The target was a HicB family protein from Eubacterium, possibly a single domain of it. HicB proteins are known as the antitoxins of bacterial HicAB toxin–antitoxin pairs.

Target sequence: MDNTEKLTYAYPAVFTLKSEDNITFGFPDLGVEDIPIKAADLPRAFDIAAEVLGRWINECFILEKPLPEPTTLENLNLTPDQKGLWIEIIEA

The binder was an antibody Fv with this starting sequence: VH: EVQLLESGGGLEQPGGSLRLSCVVSGFTISDGLMNWVRQAPGKGLEWVAIIKRKSGEKYHADSVKGRFTISRDDSKNTLFLQMNNLRAEDTAVYYCTTRILDDSFIPITFWGQGTLVTVSS VL: DIVMTQSPLSLPVSPGEPASISCRSTQSLNFLTRSNLDWYLQKPGQSPQLLIYLAFNRASGVPDRFSGSGSGTYFTLKISRVEAEDFGVYYCVQSSRNSITFGQGTKLEIK

Co-folded model of the target and the binder:
Amino acid sequence: MDNTEKLTYAYPAVFTLKSEDNITFGFPDLGVEDIPIKAADLPRAFDIAAEVLGRWINECFILEKPLPEPTTLENLNLTPDQKGLWIEIIEA
Amino acid sequence: EVQLLESGGGLEQPGGSLRLSCVVSGFTISDGLMNWVRQAPGKGLEWVAIIKRKSGEKYHADSVKGRFTISRDDSKNTLFLQMNNLRAEDTAVYYCTTRILDDSFIPITFWGQGTLVTVSS
Amino acid sequence: DIVMTQSPLSLPVSPGEPASISCRSTQSLNFLTRSNLDWYLQKPGQSPQLLIYLAFNRASGVPDRFSGSGSGTYFTLKISRVEAEDFGVYYCVQSSRNSITFGQGTKLEIK
């Protein structure tokens, strides 16, 4: 099977529990931080992060911004209040 | 905060020339994907030209190729449209417009108020 | 060259009623991870403003009564309940090919 038509894009998201009701996330490689997640949206946190990443990828291409090399989960310098999550998007 | 101010429109005869300017404030012009879009009276929007952010490559609509040239001057933060060999069908309001990303990677578009070009004998 | 075709070209509605506008392209607008299809509104006497980007994402400040859907070659803009400030001309727009292409526009007008 030839899979050259579909590319996978993946970057680590960092989720931060700032307080009981204050969760944010960002992507270190994008330079984006502190995107809030409403409590009602927590069950969909992965999907929300994937939407942000997908928008970023398409807009970077349009604006001729190169995609950075992703940081691995092991190389994130996470605090105890943070969790890294690998966000993967397959080309449509 | 961000403003696009077009100028240089006016009345011209067929075969004549005009140069439109769009002065940009609130961001560096080379960071945006800059376009000219026109709208003939009572008609829809028509794309005219684009200048690519990084490469500086220029693309023009077929209706204006060979007659119009988009350009920019980064030192003056200004976009231009040189319009030669004008035709009556070039009569329109000309907008400069751009797409940029904010710090959260949400696209924002800005449009000027437009400058009117009238081509008539 | 991509051709964008909107339907209907004129849409009379009463305030409070729903509205739906379709857009068809001659080529797929799928690119990388999303469909590069935007919706703009031009109110009378104003410059166009972005409503929806990448087929379904609302631009900043756009109320949730606006929703976009579709992929590939067919896209829909829906307004769940039309309000007085919603009247004007709606355009679908693509920008995935070193150019921008507008549909013909759909005039949303008071019935």

The site lay along the target's helical stretch from Glu51 to Leu63, with the following loop and nearby loops and strands. Binder residues are marked HC (heavy chain) or LC (light chain), and unmarked residues belong to the target. Numbering runs sequentially along each chain rather than by an antibody scheme.

Nothing was assayed: all structures and all effects on binding were predicted by a model. Each design was made from, and compared with, the best one so far, called the template.

## Design 1

HC p.Arg53Ile + HC p.Ser104Phe + LC p.Arg34Tyr put greasier side chains into CDR-H2, CDR-H3 and CDR-L1. The starting template had no reliable placement on the target, so the old residues had no assignable contacts. Predicted recognition of the target was poorer in the variant. It too lacked a dependable pose, leaving the cause unknown.

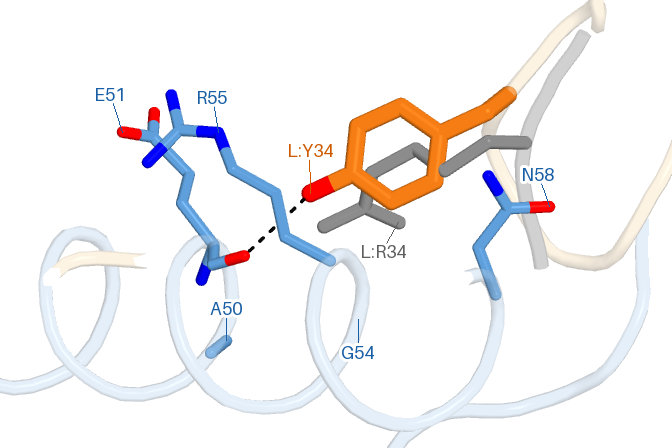
LC p.Arg34Tyr near target Glu51, Arg55 and Asn58, with the old side chain in gray, the new one in orange and target residues in blue. Throughout, dashed lines are the polar contacts of just the one model drawn; the discussion ignores those that don't recur across predictions.

## Design 2

HC p.Arg53Ile + LC p.Leu54Glu removed a positive charge from CDR-H2 and added a negative one to CDR-L2, at positions with no established partners. Given this pair, the variant was expected to fall short of the template in binding. Its position remained uncertain, so contacts could not explain the decline.

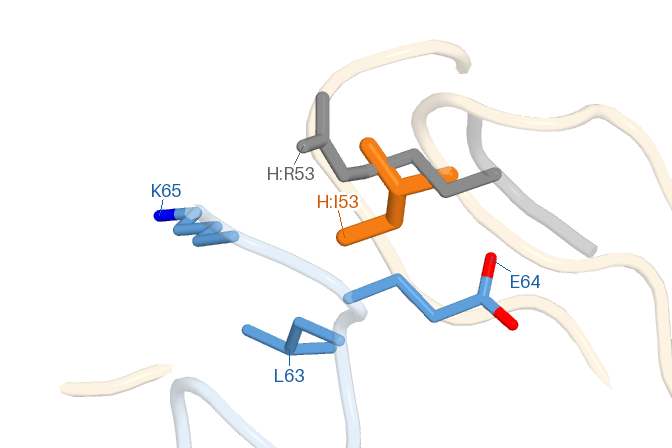
HC p.Arg53Ile near target Leu63, Glu64 and Lys65.

## Design 3

HC p.Leu33Phe + HC p.Arg99Tyr brought aromatic rings into CDR-H1 and CDR-H3, where the old contacts were unknown. Of the two, template and variant, the better predicted binder was the template. The rings did not settle the antibody onto the target.

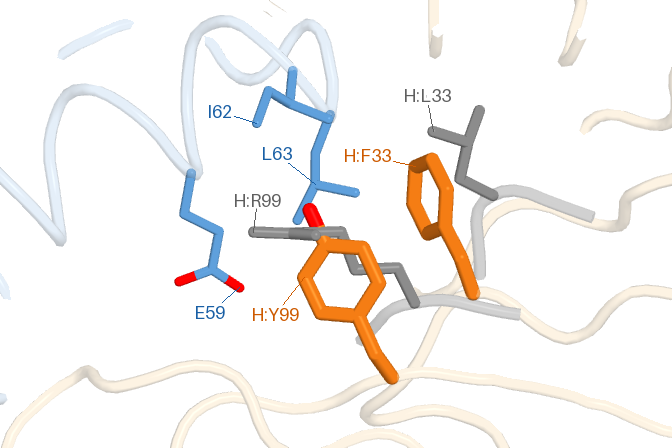
HC p.Leu33Phe + HC p.Arg99Tyr near target Glu59, Ile62 and Leu63.

## Design 4

HC p.Arg99Gln + LC p.Phe31Pro neutralized a CDR-H3 arginine and replaced a CDR-L1 aromatic with backbone-constraining proline. Neither old residue had a defined partner. Modelled recognition was poorer than in the template, and no trustworthy complex emerged to show why.

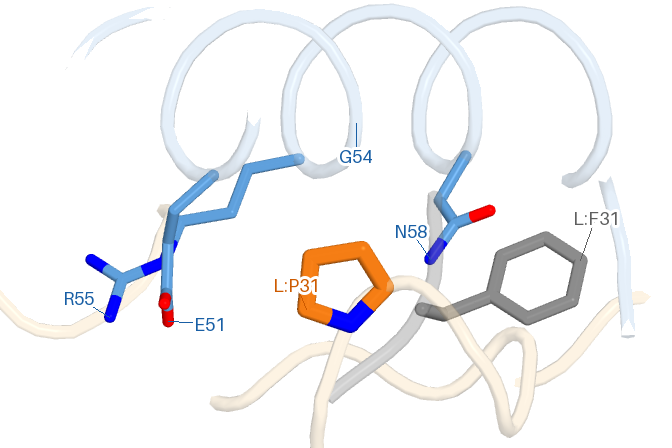
LC p.Phe31Pro near target Gly54, Arg55 and Asn58, with the old binder superposed on the new pose.

## Design 5

HC p.Phe105Leu + LC p.Tyr53Gln removed rings of unknown role from CDR-H3 and the light-chain framework. With these substitutions, the variant was expected to bind less well than the template. Lost aromatic surface might have mattered, but the pose was too uncertain to tell.

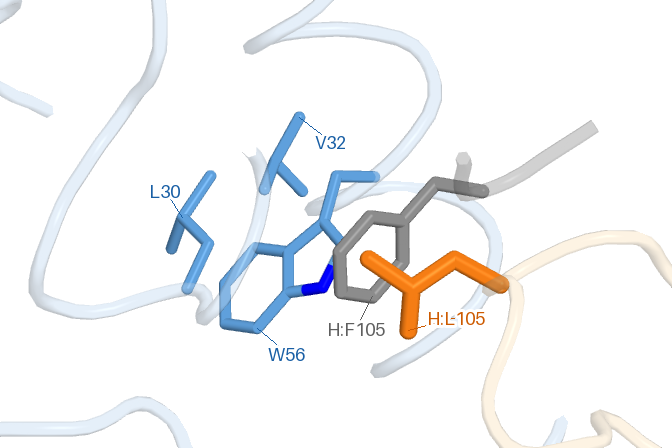
HC p.Phe105Leu near target Leu30, Val32 and Trp56.

## Design 6

HC p.Leu101Asp + LC p.Phe31Arg + LC p.Thr33Ser charged hydrophobic positions in CDR-H3 and CDR-L1 and trimmed a CDR-L1 threonine, all without known contacts. The better computed binder of the two was the template. The variant could not be placed reliably, so no substitution could be singled out.

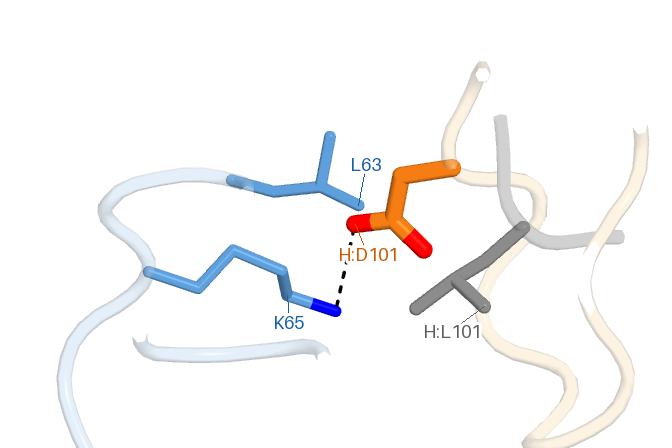
HC p.Leu101Asp near target Leu63 and Lys65, with the old binder superposed on the new pose.

## Design 7

HC p.Lys54Asp + HC p.Phe105Gly reversed a CDR-H2 charge and deleted a CDR-H3 side chain, neither with an assigned partner. Predicted recognition was about equal to that of the template, which was retained. HC Asp54 grazed Glu64, and HC Gly105 brushed Val32 and Trp56, probably too lightly to help.

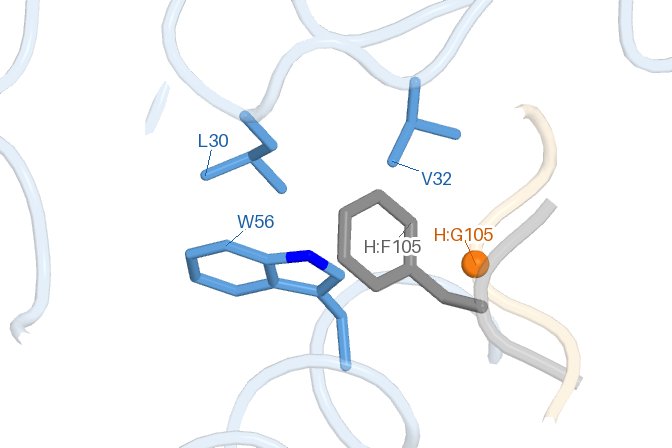
HC p.Phe105Gly near target Leu30, Val32 and Trp56.

## Design 8

LC p.Tyr53Ile + LC p.Phe56Leu made a framework aromatic and a CDR-L2 aromatic aliphatic. What the old rings touched was undetermined. The variant was expected to fall short of the template in binding, and it offered no credible interface to interpret.

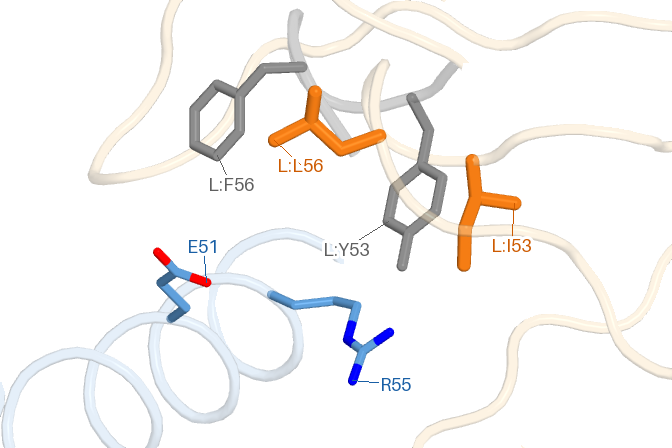
LC p.Tyr53Ile + LC p.Phe56Leu near target Glu51 and Arg55.

## Design 9

LC p.Asn36Thr + LC p.Asn57Met replaced asparagines in CDR-L1 and CDR-L2 that had no established contacts. Of the two, the variant was by far the better predicted binder, and it became the template.

The antibody now had a defined pose. LC Met57 packed against Trp56, while LC Thr36 lay lightly against Arg55, Asn58, Glu59 and Ile62. Methionine's flexible, nonpolar chain suits an indole face better than a small amide does, and may have helped seat CDR-L2. Threonine could have helped by shaping CDR-L1, and their shares were not separated.

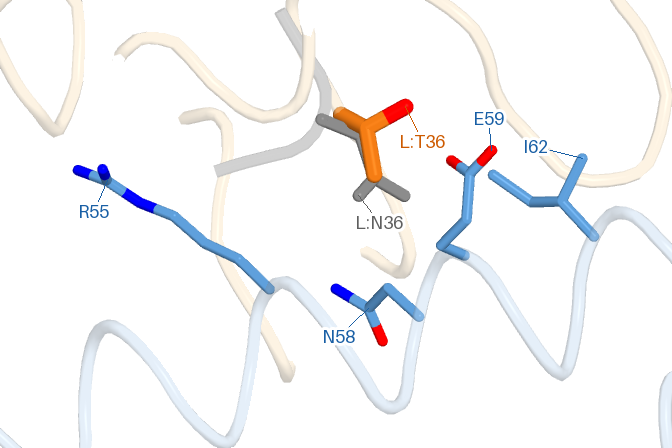
LC p.Asn36Thr near target Arg55, Asn58, Glu59 and Ile62, with the old binder superposed on the new pose.

## Design 10

HC p.Lys52Gln + LC p.Ala55Val altered CDR-H2 and CDR-L2. HC Lys52 had hydrogen-bonded to the Ile62 backbone and rested on Glu64, while LC Ala55 had only grazed Arg55. Predicted recognition improved over the template, and both substitutions were carried forward.

HC Gln52 preserved the lysine's contacts without its charge, and the larger LC Val55 packed on Arg55. LC Arg97 gained packing on Ile62 and a salt bridge to Glu64, while HC Arg53 lost a backbone hydrogen bond to Glu64 and HC Lys54 lost its packing there. The backbone bond to Asn58 passed from LC Asn30 to LC Ser35. Closer packing and the new ion pair plausibly outweighed the losses.

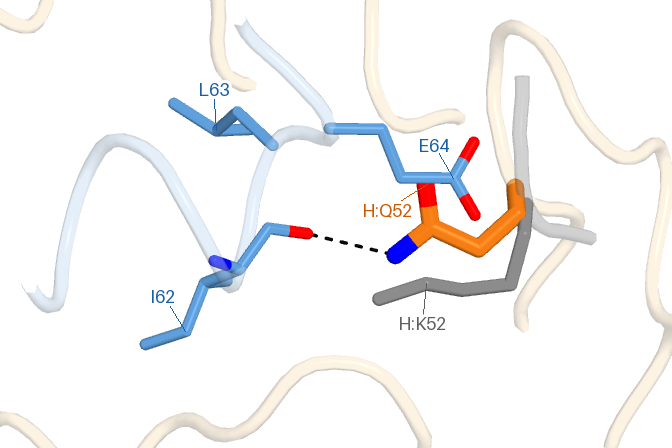
HC p.Lys52Gln near target Ile62, Leu63 and Glu64.

## Design 11

HC p.Pro107Val + LC p.Ser95Arg + LC p.Ser96Thr changed both CDR3 loops. HC Pro107 had packed on Glu59, and both serines had just reached Ile62. Given these substitutions, the variant was expected to surpass the template in binding, and it took over that role.

LC Arg95 formed a salt bridge with Glu59, whereas HC Val107 and LC Thr96 touched what their predecessors had. Packing was lost between HC Arg53 and Glu64, HC Phe105 and Lys65, and LC Leu32 and Glu91. A long cation reaching a carboxylate that serine could not was the likeliest benefit, though it was not tested alone.

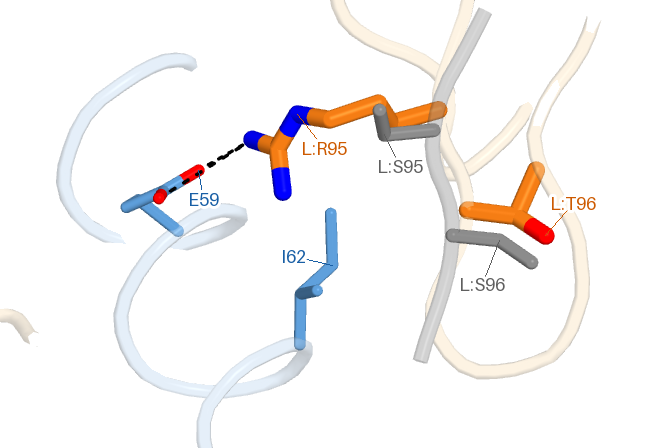
LC p.Ser95Arg + LC p.Ser96Thr near target Glu59 and Ile62.

## Design 12

LC p.Phe56Tyr + LC p.Arg95Phe modified the CDR-L2 ring that lay on Ile35, Val52 and Trp56, and the arginine paired with Glu59. The better predicted binder of the two was the template.

LC Tyr56 kept Ile35 and Val52 but exchanged Trp56 for Arg55. LC Phe95 had no charge to offer Glu59 and merely brushed Ile62. Either the broken salt bridge or the shifted ring could have outweighed new packing of LC Thr36 on Ile62.

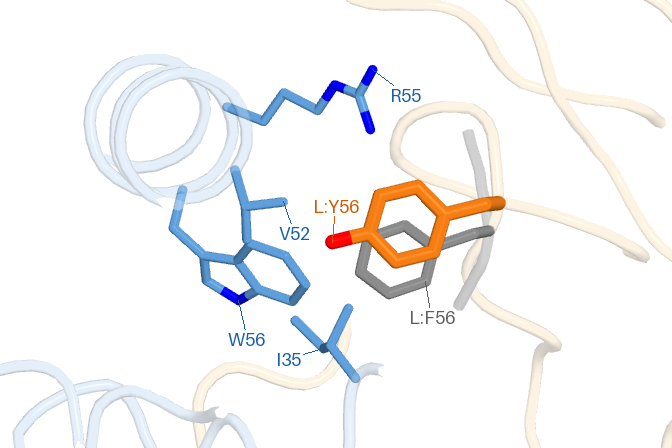
LC p.Phe56Tyr near target Ile35, Val52, Arg55 and Trp56.

## Design 13

HC p.Leu33Asn + LC p.Arg97Leu made one position polar and another nonpolar. HC Leu33 had packed on Leu63, and LC Arg97 had lain on Ile62 while pairing with Glu64. Modelled recognition was far poorer than in the template.

The variant no longer had a reliable pose. Asparagine is a poor partner for leucine, and leucine cannot balance a carboxylate, so both substitutions may have loosened the hold on the helix end.

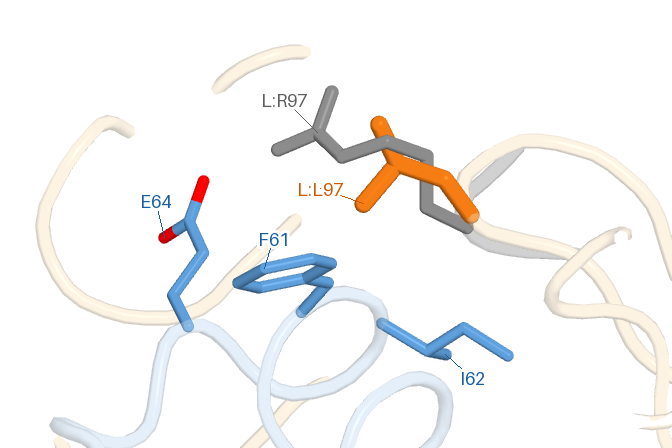
LC p.Arg97Leu near target Phe61, Ile62 and Glu64, with the variant superposed on the earlier design's pose.

## Design 14

HC p.Asp103Asn + LC p.Ser35Leu + LC p.Tyr53His replaced an aspartate salt-bridged to Lys65, a serine grazing Asn58 and a tyrosine grazing Trp56. The variant was expected to fall short of the template in binding.

HC Asn103 held Lys65 by a hydrogen bond alone, LC Leu35 still only skimmed Asn58, and LC His53 made no lasting contact. HC Leu101 and HC Val107 came off Glu59. HC Phe105 gained packing on Lys65, and the LC Asn30 and LC Phe31 backbones bonded to Asn58, but these gains apparently did not offset the lost charge pairing and packing.

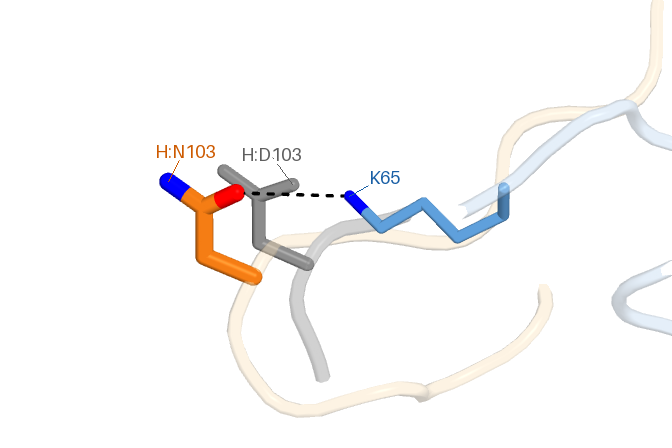
HC p.Asp103Asn near target Lys65.

## Design 15

HC p.Ser55Asn + HC p.Asp103Tyr + LC p.Phe56Tyr spanned the interface. HC Ser55 had hydrogen-bonded to Glu64 through both backbone and side chain, HC Asp103 had paired with Lys65, and LC Phe56 had covered Ile35, Val52 and Trp56. Of the two, the template was by far the better computed binder.

The variant could not be positioned with confidence. Disturbing the polar contacts to both Glu64 and Lys65 may explain this, although LC Tyr56 could also have contributed.

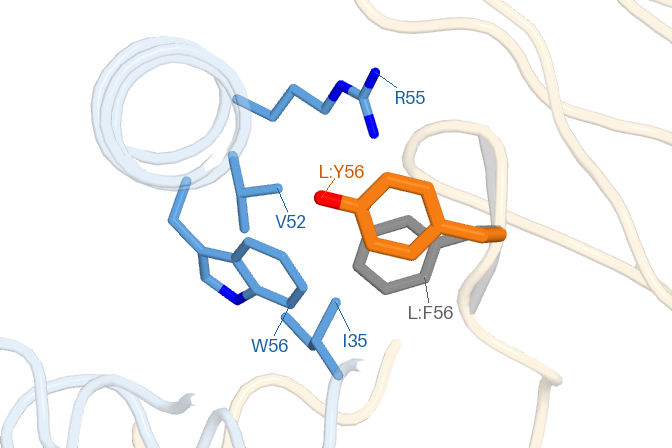
LC p.Phe56Tyr near target Ile35, Val52, Arg55 and Trp56, with the variant superposed on the earlier design's pose.

## Design 16

HC p.Arg99Leu + HC p.Phe105Gly + LC p.Arg95Lys changed both arginines paired with Glu59, of which HC Arg99 also packed on Leu63. HC Phe105 had nestled among Leu30, Trp56, Cys60 and Pro68, its backbone bonded to Trp56. Predicted recognition was poorer in the variant.

HC Leu99 barely reached Leu63, HC Gly105 only brushed Leu30 and Trp56, and HC Leu101 left Glu59. LC Lys95 kept the salt bridge and packed on Ile62, while HC Arg53 gained packing on Leu63 and Glu64. The vacated hydrophobic patch and the lost heavy-chain salt bridge were likelier causes than the lysine.

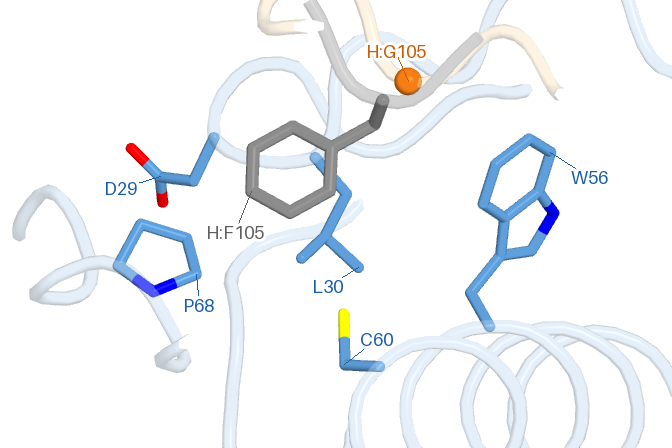
HC p.Phe105Gly near target Leu30, Trp56, Cys60 and Pro68.

## Design 17

HC p.Leu101Trp + HC p.Val107Trp enlarged two CDR-H3 residues that packed on Glu59. HC Leu101 had also touched Cys60 and Lys65, with a backbone hydrogen bond to the latter. The variant was expected to bind less well than the template.

HC Trp101 rested on Leu63 and Lys65 but lost Glu59, Cys60 and the hydrogen bond. HC Trp107 spread over Glu59, Leu63 and Lys65, and HC Phe105 reached Lys65. The bulky indoles probably displaced the loop from a closer fit.

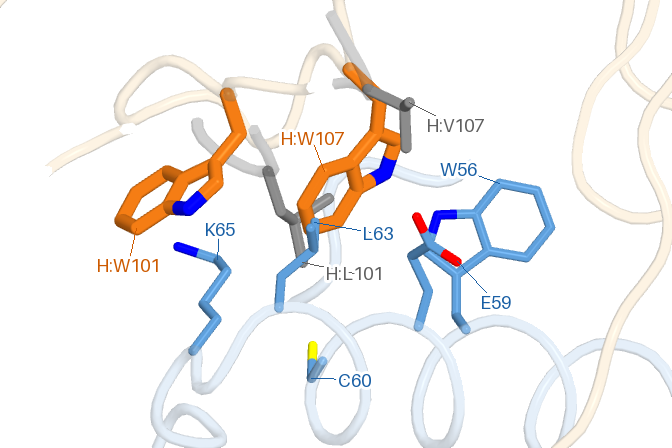
HC p.Leu101Trp + HC p.Val107Trp near target Glu59, Cys60, Leu63 and Lys65.

## Design 18

HC p.Arg99Leu + LC p.Phe31Pro replaced the arginine engaging Glu59 and Leu63, and a ring set among Tyr9, Gly54, Ile57, Asn58, Phe61, Ile89 and Glu91. The better predicted binder of the two was the template.

HC Leu99 lost the salt bridge and scarcely touched Leu63, while LC Pro31 reached only Gly54 and Arg55. LC Phe56 lost Ile35 and LC Gly70 lost its backbone bond to Arg55, though HC Arg53 gained packing on Glu64. Proline seemed too small to fill the space between helix and strands, but its cost could not be separated from that of losing the arginine.

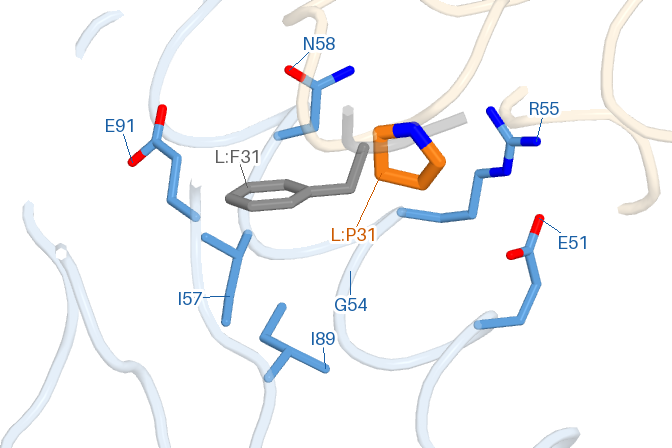
LC p.Phe31Pro near target Gly54, Arg55, Ile57, Asn58, Ile89 and Glu91.

## The final design

Design 11 was the best overall, with a confidently modelled interface and far better predicted binding than the start. It carried HC p.Lys52Gln + HC p.Pro107Val + LC p.Asn36Thr + LC p.Ala55Val + LC p.Asn57Met + LC p.Ser95Arg + LC p.Ser96Thr.

Final sequence: VH: EVQLLESGGGLEQPGGSLRLSCVVSGFTISDGLMNWVRQAPGKGLEWVAIIQRKSGEKYHADSVKGRFTISRDDSKNTLFLQMNNLRAEDTAVYYCTTRILDDSFIVITFWGQGTLVTVSS VL: DIVMTQSPLSLPVSPGEPASISCRSTQSLNFLTRSTLDWYLQKPGQSPQLLIYLVFMRASGVPDRFSGSGSGTYFTLKISRVEAEDFGVYYCVQRTRNSITFGQGTKLEIK

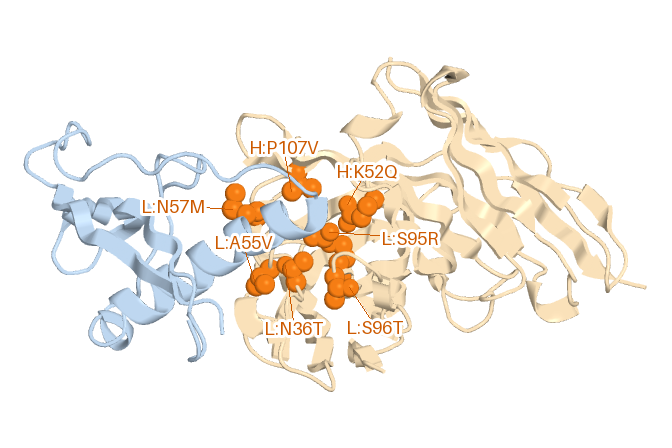
The whole final complex, with the target in pale blue, the binder in pale orange and side chains differing from the start as orange spheres.

## What the target wanted

Every design combined substitutions, so preferences at single positions remained inferences. The predictions favored nonpolar side chains around Trp56, supplied by HC Phe105, LC Leu54, LC Phe56 and LC Met57, with LC Val55 against neighboring Arg55. They also favored an aromatic at LC Phe31, between helix and strands, and modest aliphatic residues at HC Leu33 on Leu63 and at HC Leu101 and HC Val107 by Glu59.

Around this packing, the predictions favored complementary charges: HC Arg99 and LC Arg95 for Glu59, LC Arg97 for Glu64, LC Arg34 for Glu91 and HC Asp103 for Lys65. Lysine also preserved the salt bridge at LC position 95. CDR-H2 held the end of the helix through hydrogen bonds from HC Gln52 through HC Ser55, although HC Glu57 remained close to the like-charged Glu64.

The predictions disfavored combinations that removed those salt bridges, shrank HC Phe105 or LC Phe31, added a hydroxyl to LC Phe56, or crowded CDR-H3 with tryptophans. The largest predicted losses came when partners of Glu64 were replaced together with those of Leu63 or Lys65.